Client: How does a nanobody grip a surface that mixes exposed hydrocarbon, charged side chains and open backbone? The target is an ArsR family transcriptional regulator from Pseudomonadota.

Target sequence: MSETIRHIVRRAILELLADIGGRHNDAELKLLLQPMGHRVSGREIRADLQQLCDERLVALEAVGGYLIAEITEDGRDCAEGNLVAPGVYRHRVMR

Starting nanobody: QVQLVESGGGLVQAGGSLRLSCAASGYIDGINLVGWFRQAPGKEREGVAAMIIRTGRLLYADSVKGRFTISRDKGKNTVYLQMDSLKPEDTATYYCAALQRVPGGYFVFHWGQGTQVTVSS

Co-folded model of the target and the binder:
Amino acid sequence: MSETIRHIVRRAILELLADIGGRHNDAELKLLLQPMGHRVSGREIRADLQQLCDERLVALEAVGGYLIAEITEDGRDCAEGNLVAPGVYRHRVMR
Amino acid sequence: QVQLVESGGGLVQAGGSLRLSCAASGYIDGINLVGWFRQAPGKEREGVAAMIIRTGRLLYADSVKGRFTISRDKGKNTVYLQMDSLKPEDTATYYCAALQRVPGGYFVFHWGQGTQVTVSS
């Protein structure tokens, strides 16, 4: 349950970053996940961002106590369902 | 600078409706998301609804899906929150927020002053 929820949250992070573009810090992303139905702690979102970075789906930079994330091309492909990545929820396509 | 002004709050009985407005003025270039957040006494602020400006994608918290609708009047730089089937647990101060791009590729949140919504049983 909690592992599946983290996979779903990581997918939501990628979808959000693909939609809004640009560079966003972890505090902003935490707030923006709420109207997507996801409540995460500061520790949890930083861990999720690190996992996404380890899979090269986002680029991370530490600045002034924040983690700043920017989605990569692979991250966009994953958000769109065109790439499968460890730790990221995979939607089943319904036709 | 960006100024956000909320209006439309008030007292309403459970099951009723209210429509909140958020008018944006000043330097609004680079706003890519506008949304509504709320905070009840003793609780953390929570995201309720948002609109991605570039794509028009609408986002809703599970607690308000099917009851609240976010919409936009592009010509007036105004975003609305239509709140139907209101419940006492919707009682909160509602804040408009905008996410704006600033130099360096970063973003900043702008917040309105808040408007009170009180739902009585």
């Amino acid at each position: 349950m909690s592992e599946t929820i983290r996979h779903i949250v990581r997918r939501a992070i990628l979808e959000l970053l693909a939609d809004i573009g640009g560079r966003h810090n972890d505090a902003e992303l935490k707030l923006l996940l709420q109207p997507m139905g996801h409540r995460v702690s500061g520790r949890e979102i930083r861990a999720d961002l690190q996992q996404l970075c380890d899979e090269r789906l986002v680029a991370l930079e530490a600045v002034g106590g924040y983690l700043i994330a920017e989605i990569t091309e692979d991250g966009r492909d994953c958000a769109e369902g065109n790439l499968v990545a460890p730790g990221v929820y995979r939607h089943r396509v319904m036709r | 600078q960006v100024q956000l002004v909320e209006s439309g709050g008030g007292l309403v009985q459970a099951g009723g409706s209210l429509r909140l407005s958020c008018a944006a003025s000043g330097y609004i270039d680079g706003i890519n998301l506008v949304g509504w957040f709320r905070q009840a006494p003793g609780k953390e602020r929570e995201g309720v609804a948002a609109m991605i400006i570039r794509t028009g994608r609408l986002l809703y918290a599970d607690s308000v899906k099917g009851r609240f609708t976010i919409s936009r009047d592009k010509g007036k730089n105004t975003v609305y929150l239509q709140m139907d089937s209101l419940k006492p647990e919707d009682t909160a101060t509602y804040y408009c927020a905008a996410l704006q791009r600033v130099p360096g590729g970063y973003f900043v949140f702008h917040w309105g002053q808040g408007t009170q919504v009180t739902v009585s049983s």

Consultant: It has to cover nonpolar patches while giving buried polar groups a partner. The site includes helical residues such as the target's Asp19, Ile20, Leu32 and Pro35, and a strand carrying Arg23 and His24. All structures and binding outcomes here are computed; none is measured. Numbering is sequential along each chain, not an antibody scheme, and the parent is the best design so far.

Client: What does I52L+R101K do, in CDR2 and CDR3?

Consultant: The mutant is predicted to bind more weakly. Leu52 rests against the target's Asp19 as isoleucine does, and neither side chain at 101 holds a contact, so the contacts leave the loss unexplained.

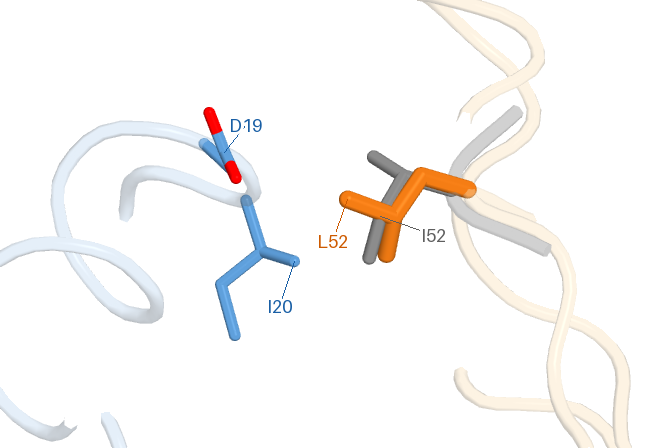
I52L beside Asp19 and Ile20, with the old side chain gray, the new one orange and target residues blue. Dashes in these pictures mark polar contacts in a single prediction; the text follows the consensus of the predictions, so the two can differ.

Client: And I52L+F107W?

Consultant: Predicted binding is far weaker, and the mutant has no reliable docking position. The parent's Phe107, in CDR3, lies against the target's Gly22 and His24. Tryptophan may be too bulky there, though I52L could contribute.

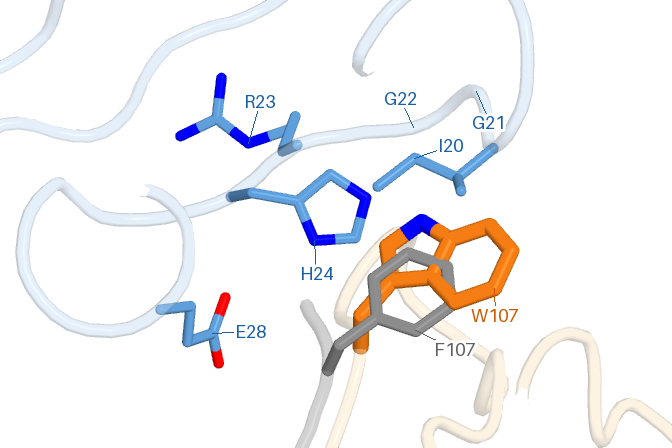
F107W with target residues Ile20, Gly22, His24 and Glu28.

Client: What about L59I+L99Y?

Consultant: It is predicted to bind more weakly, again with an uncertain pose. In the parent, Leu59 of CDR2 covers the target's Pro35 and Met36, while Leu99 of CDR3 meets His24. Either altered shape could spoil the fit.

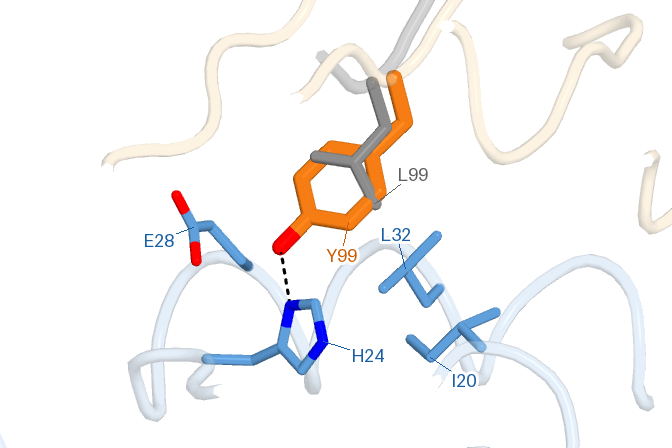
L99Y with the target's Ile20, His24, Glu28 and Leu32.

Client: How does G105N+F107H fare in CDR3?

Consultant: This mutant is predicted to bind more tightly and becomes the parent. Asn105 keeps glycine's backbone pairing with the target's Arg23. His107 preserves the packing on Gly22 and His24 while adding hydrogen bonds to His24 and the Arg23 backbone. A compact polar ring plausibly suits this strand, although the substitutions are not separated.

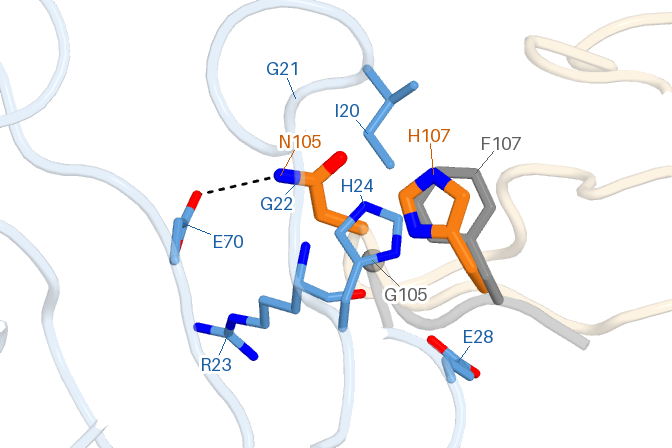
G105N+F107H with target residues including Gly22, Arg23 and His24.

Client: What happens with L59K+Y106F?

Consultant: The prediction is weaker binding. Lys59 retains the target's Met36 but loses Pro35. The binder's Tyr106 packs against Arg23 and Ile68 and hydrogen-bonds to Arg23, whereas phenylalanine, lacking the hydroxyl, only grazes Arg23. New contacts elsewhere apparently fail to compensate.

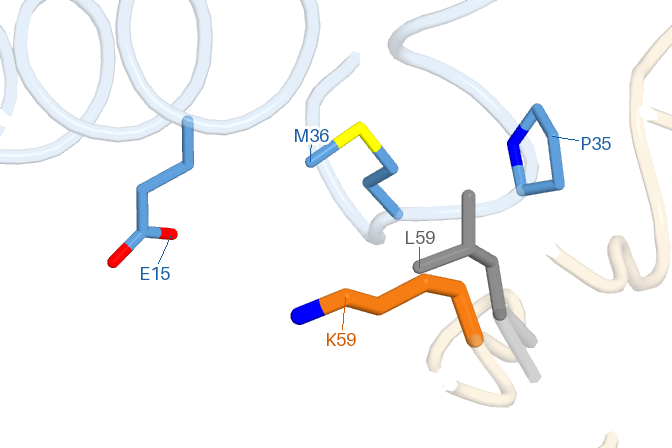
L59K with the target's Glu15, Pro35 and Met36.

Client: And T55N+L59I+Y106N?

Consultant: That combination is predicted to bind far more weakly. Asn55 in CDR2 gains a hydrogen bond to the target's Asp19, and Ile59 still covers Pro35 and Met36. Asn106 bonds to Arg23 but gives up the ring's packing there and on Ile68, a possible source of the loss.

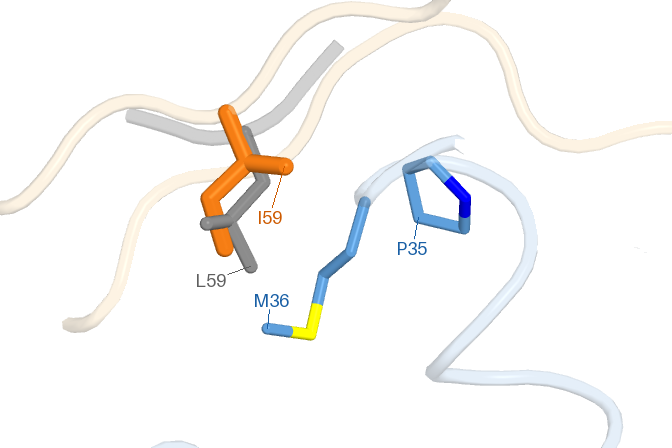
L59I beside the target's Pro35 and Met36.

Client: What comes of N105D+H107S?

Consultant: Much weaker binding is predicted. Asp105 keeps the backbone pairing but puts a negative charge near the target's Glu70. Ser107 still bonds to His24, yet loses the ring's packing and the bond to the Arg23 backbone. Repulsion and lost coverage probably both matter.

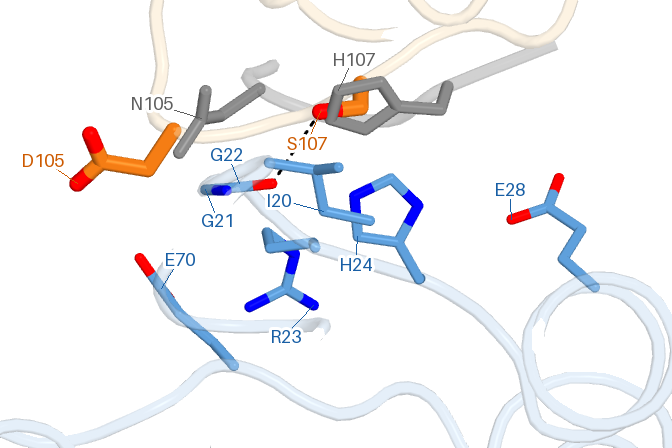
N105D+H107S with target residues including Arg23, His24 and Glu70.

Client: How about R54L+G104P, in CDR2 and CDR3?

Consultant: The mutant is predicted to bind more weakly. The parent's Arg54 donates hydrogen bonds to the backbone of the target's Ala18 and Asp19, which a leucine side chain cannot do. Pro104 loses glycine's faint contact with Arg23 and may also constrain the loop awkwardly.

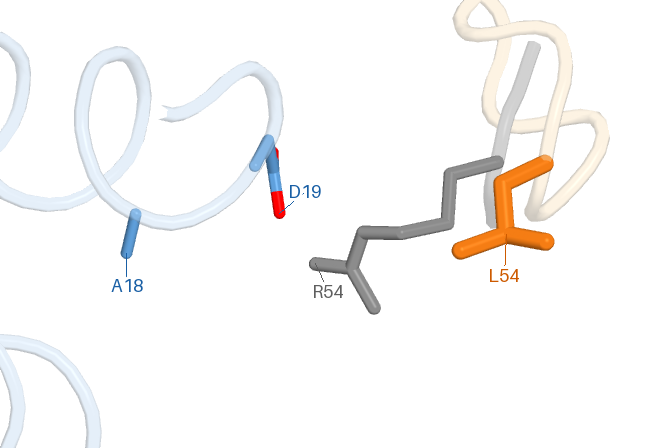
R54L near the target's Ala18 and Asp19.

Client: What does L33F+F109Y give, in CDR1 and CDR3?

Consultant: Predicted binding weakens, despite added contacts. Phe33 reaches the target's Ile20 as well as Leu32. Tyr109 hydrogen-bonds to His24 and Glu28 but loses phenylalanine's packing on Leu31. The binder's Ile52, Arg54 and Tyr106 also shed contacts, suggesting that the larger side chains unsettle the fit.

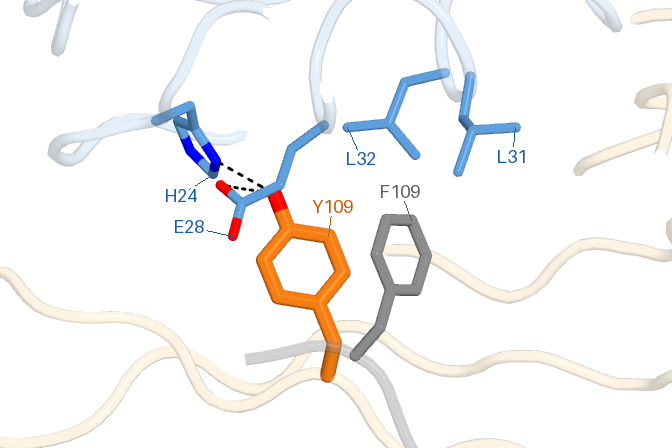
F109Y with the target's His24, Glu28, Leu31 and Leu32.

Client: And R54Y+T55N+L59I, all in CDR2?

Consultant: It is predicted to bind far more weakly, with no dependable pose. Replacing Arg54 removes the group that bonds to the target's Ala18 and Asp19 backbone, but any of the three substitutions could be responsible.

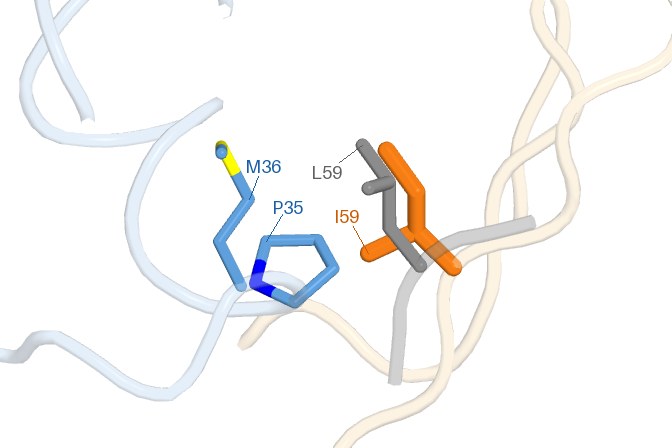
L59I with the target's Pro35 and Met36.

Client: What about I52Y+L59I?

Consultant: Here too, far weaker binding is predicted and the placement is uncertain. The parent's Ile52 fits against the target's Asp19 and Ile20, where tyrosine might crowd the helix. Every mutant carrying L59I fares worse, but it never appears alone.

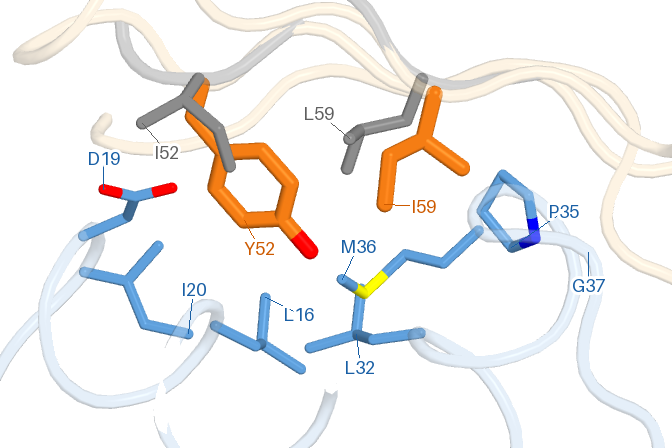
I52Y+L59I laid onto the parent's pose, with target residues including Asp19, Ile20, Pro35 and Met36.

Client: How does A50V+F109K do?

Consultant: This pair is predicted to bind much more weakly. Val50 in CDR2 keeps alanine's contact with the target's Pro35. Phe109 spans Glu28, Leu31 and Leu32, while lysine merely brushes Glu28. Uncovering the leucines seems the likelier cost, and no salt bridge forms to offset it.

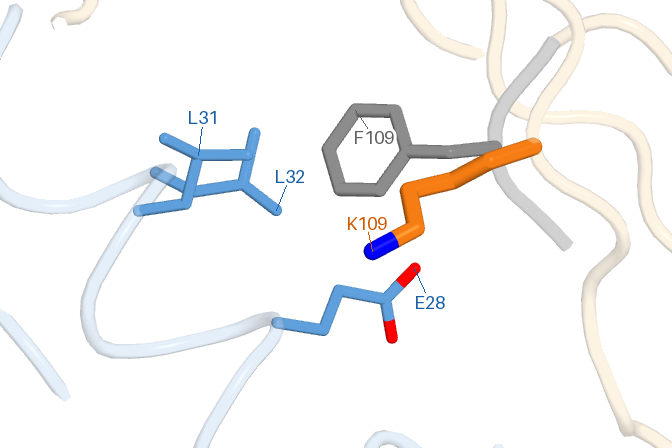
F109K beside the target's Glu28, Leu31 and Leu32.

Client: And N32A+G104Q, in CDR1 and CDR3?

Consultant: Tighter binding is predicted, so this becomes the parent. Ala32 gives up asparagine's hydrogen bond and most of its packing on the target's Ile20. However, Gln104 bonds to Arg23 through its backbone, His107 gains backbone pairing with Arg23, and the framework's Trp111 reaches Leu31. Better seating of CDR3 may outweigh the losses, which include Tyr106's bond to Arg23.

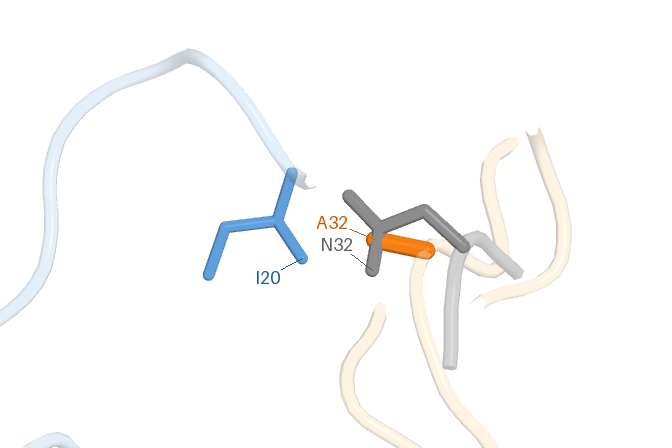
N32A beside the target's Ile20.

Client: What does D29P+G30N do in CDR1?

Consultant: It is predicted to bind more weakly. Neither position holds a target contact before or after, yet the binder's His107 loses its backbone pairing with Arg23. An indirect change in loop shape is possible, but the contacts do not establish it.

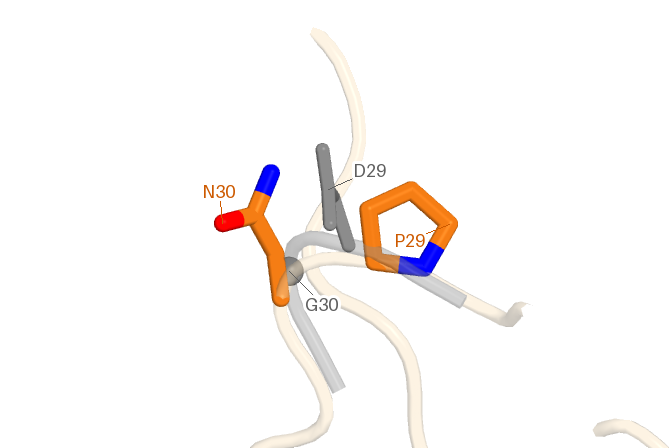
D29P+G30N, with no target residue close enough to be drawn.

Client: What about A32P+A50T+V102I?

Consultant: The mutant is predicted to bind more tightly and takes over as parent. Pro32 packs against the target's Ile20 and Thr50 against Pro35, where the alanines make only glancing contact. Ile102 in CDR3, like valine, has no stable contact. The binder's Glu44 gains a salt bridge to Lys30, though Ile52 leaves Ile20 and Leu99 leaves His24. Filling small gaps may help, but no substitution can be credited individually.

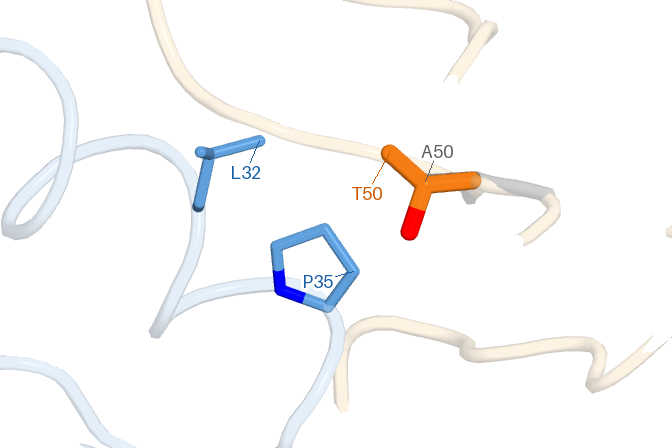
A50T with the target's Leu32 and Pro35.

Client: And P32A+Q104G?

Consultant: Predicted binding is weaker. Ala32 again hardly reaches the target's Ile20. Gly104 keeps the backbone bond to Arg23, so that bond does not require glutamine. The binder's His107 loses its backbone pairing, and Phe109 loses its bond to Glu28 and its packing on Leu31. Proline and glutamine may help hold the loops in place.

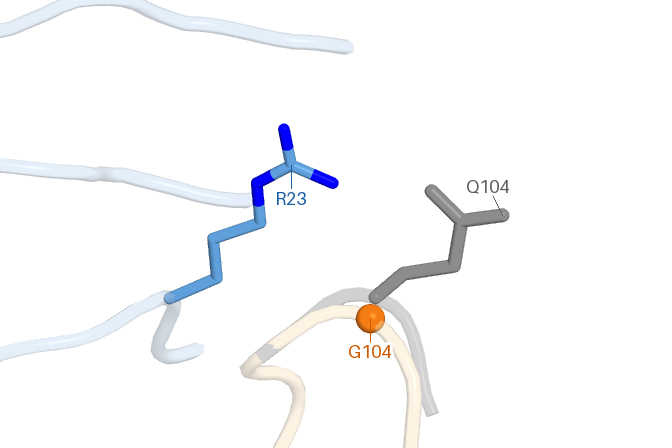
Q104G beside the target's Arg23.

Client: Which design is best overall?

Consultant: The one carrying N32P+A50T+V102I+G104Q+G105N+F107H. It is predicted to bind far more tightly than the start, with a confidently modelled interface.

Final sequence: QVQLVESGGGLVQAGGSLRLSCAASGYIDGIPLVGWFRQAPGKEREGVATMIIRTGRLLYADSVKGRFTISRDKGKNTVYLQMDSLKPEDTATYYCAALQRIPQNYHVFHWGQGTQVTVSS

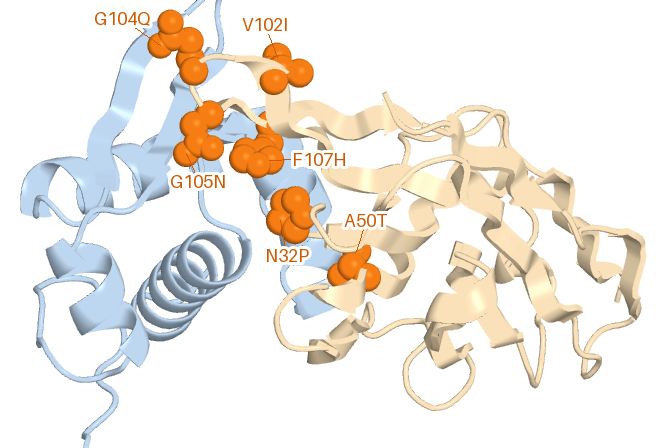
The whole final complex, with the target pale blue, the binder pale orange and side chains that differ from the start as orange spheres.

Client: What does this target want from a binder?

Consultant: The predictions favor a CDR3 whose backbone bonds to the target's Arg23 through Gln104, Asn105 and His107. Beside it, they favor tyrosine at 106 over Arg23 and Ile68, and a compact polar ring at 107 against His24.

The helices call for closely fitted packing: the binder's Pro32 and Leu33 on Ile20, Phe109 on Leu31 and Leu32, Ile52 on Asp19, and Thr50 with Leu59 around Pro35. Salt bridges complete the modelled interface, joining the binder's Glu44, Glu46 and Arg57 to the target's Lys30, Arg39 and Asp19, respectively.

The predictions argue against extra bulk at binder positions 52 and 107, an acid at 105, losing the rings at 106, 107 or 109, and replacing Arg54 or Leu59. Since the substitutions come in combinations, each preference is an inference. The recurring warning is that extra hydrogen bonds do not assure tighter predicted binding when packing is lost.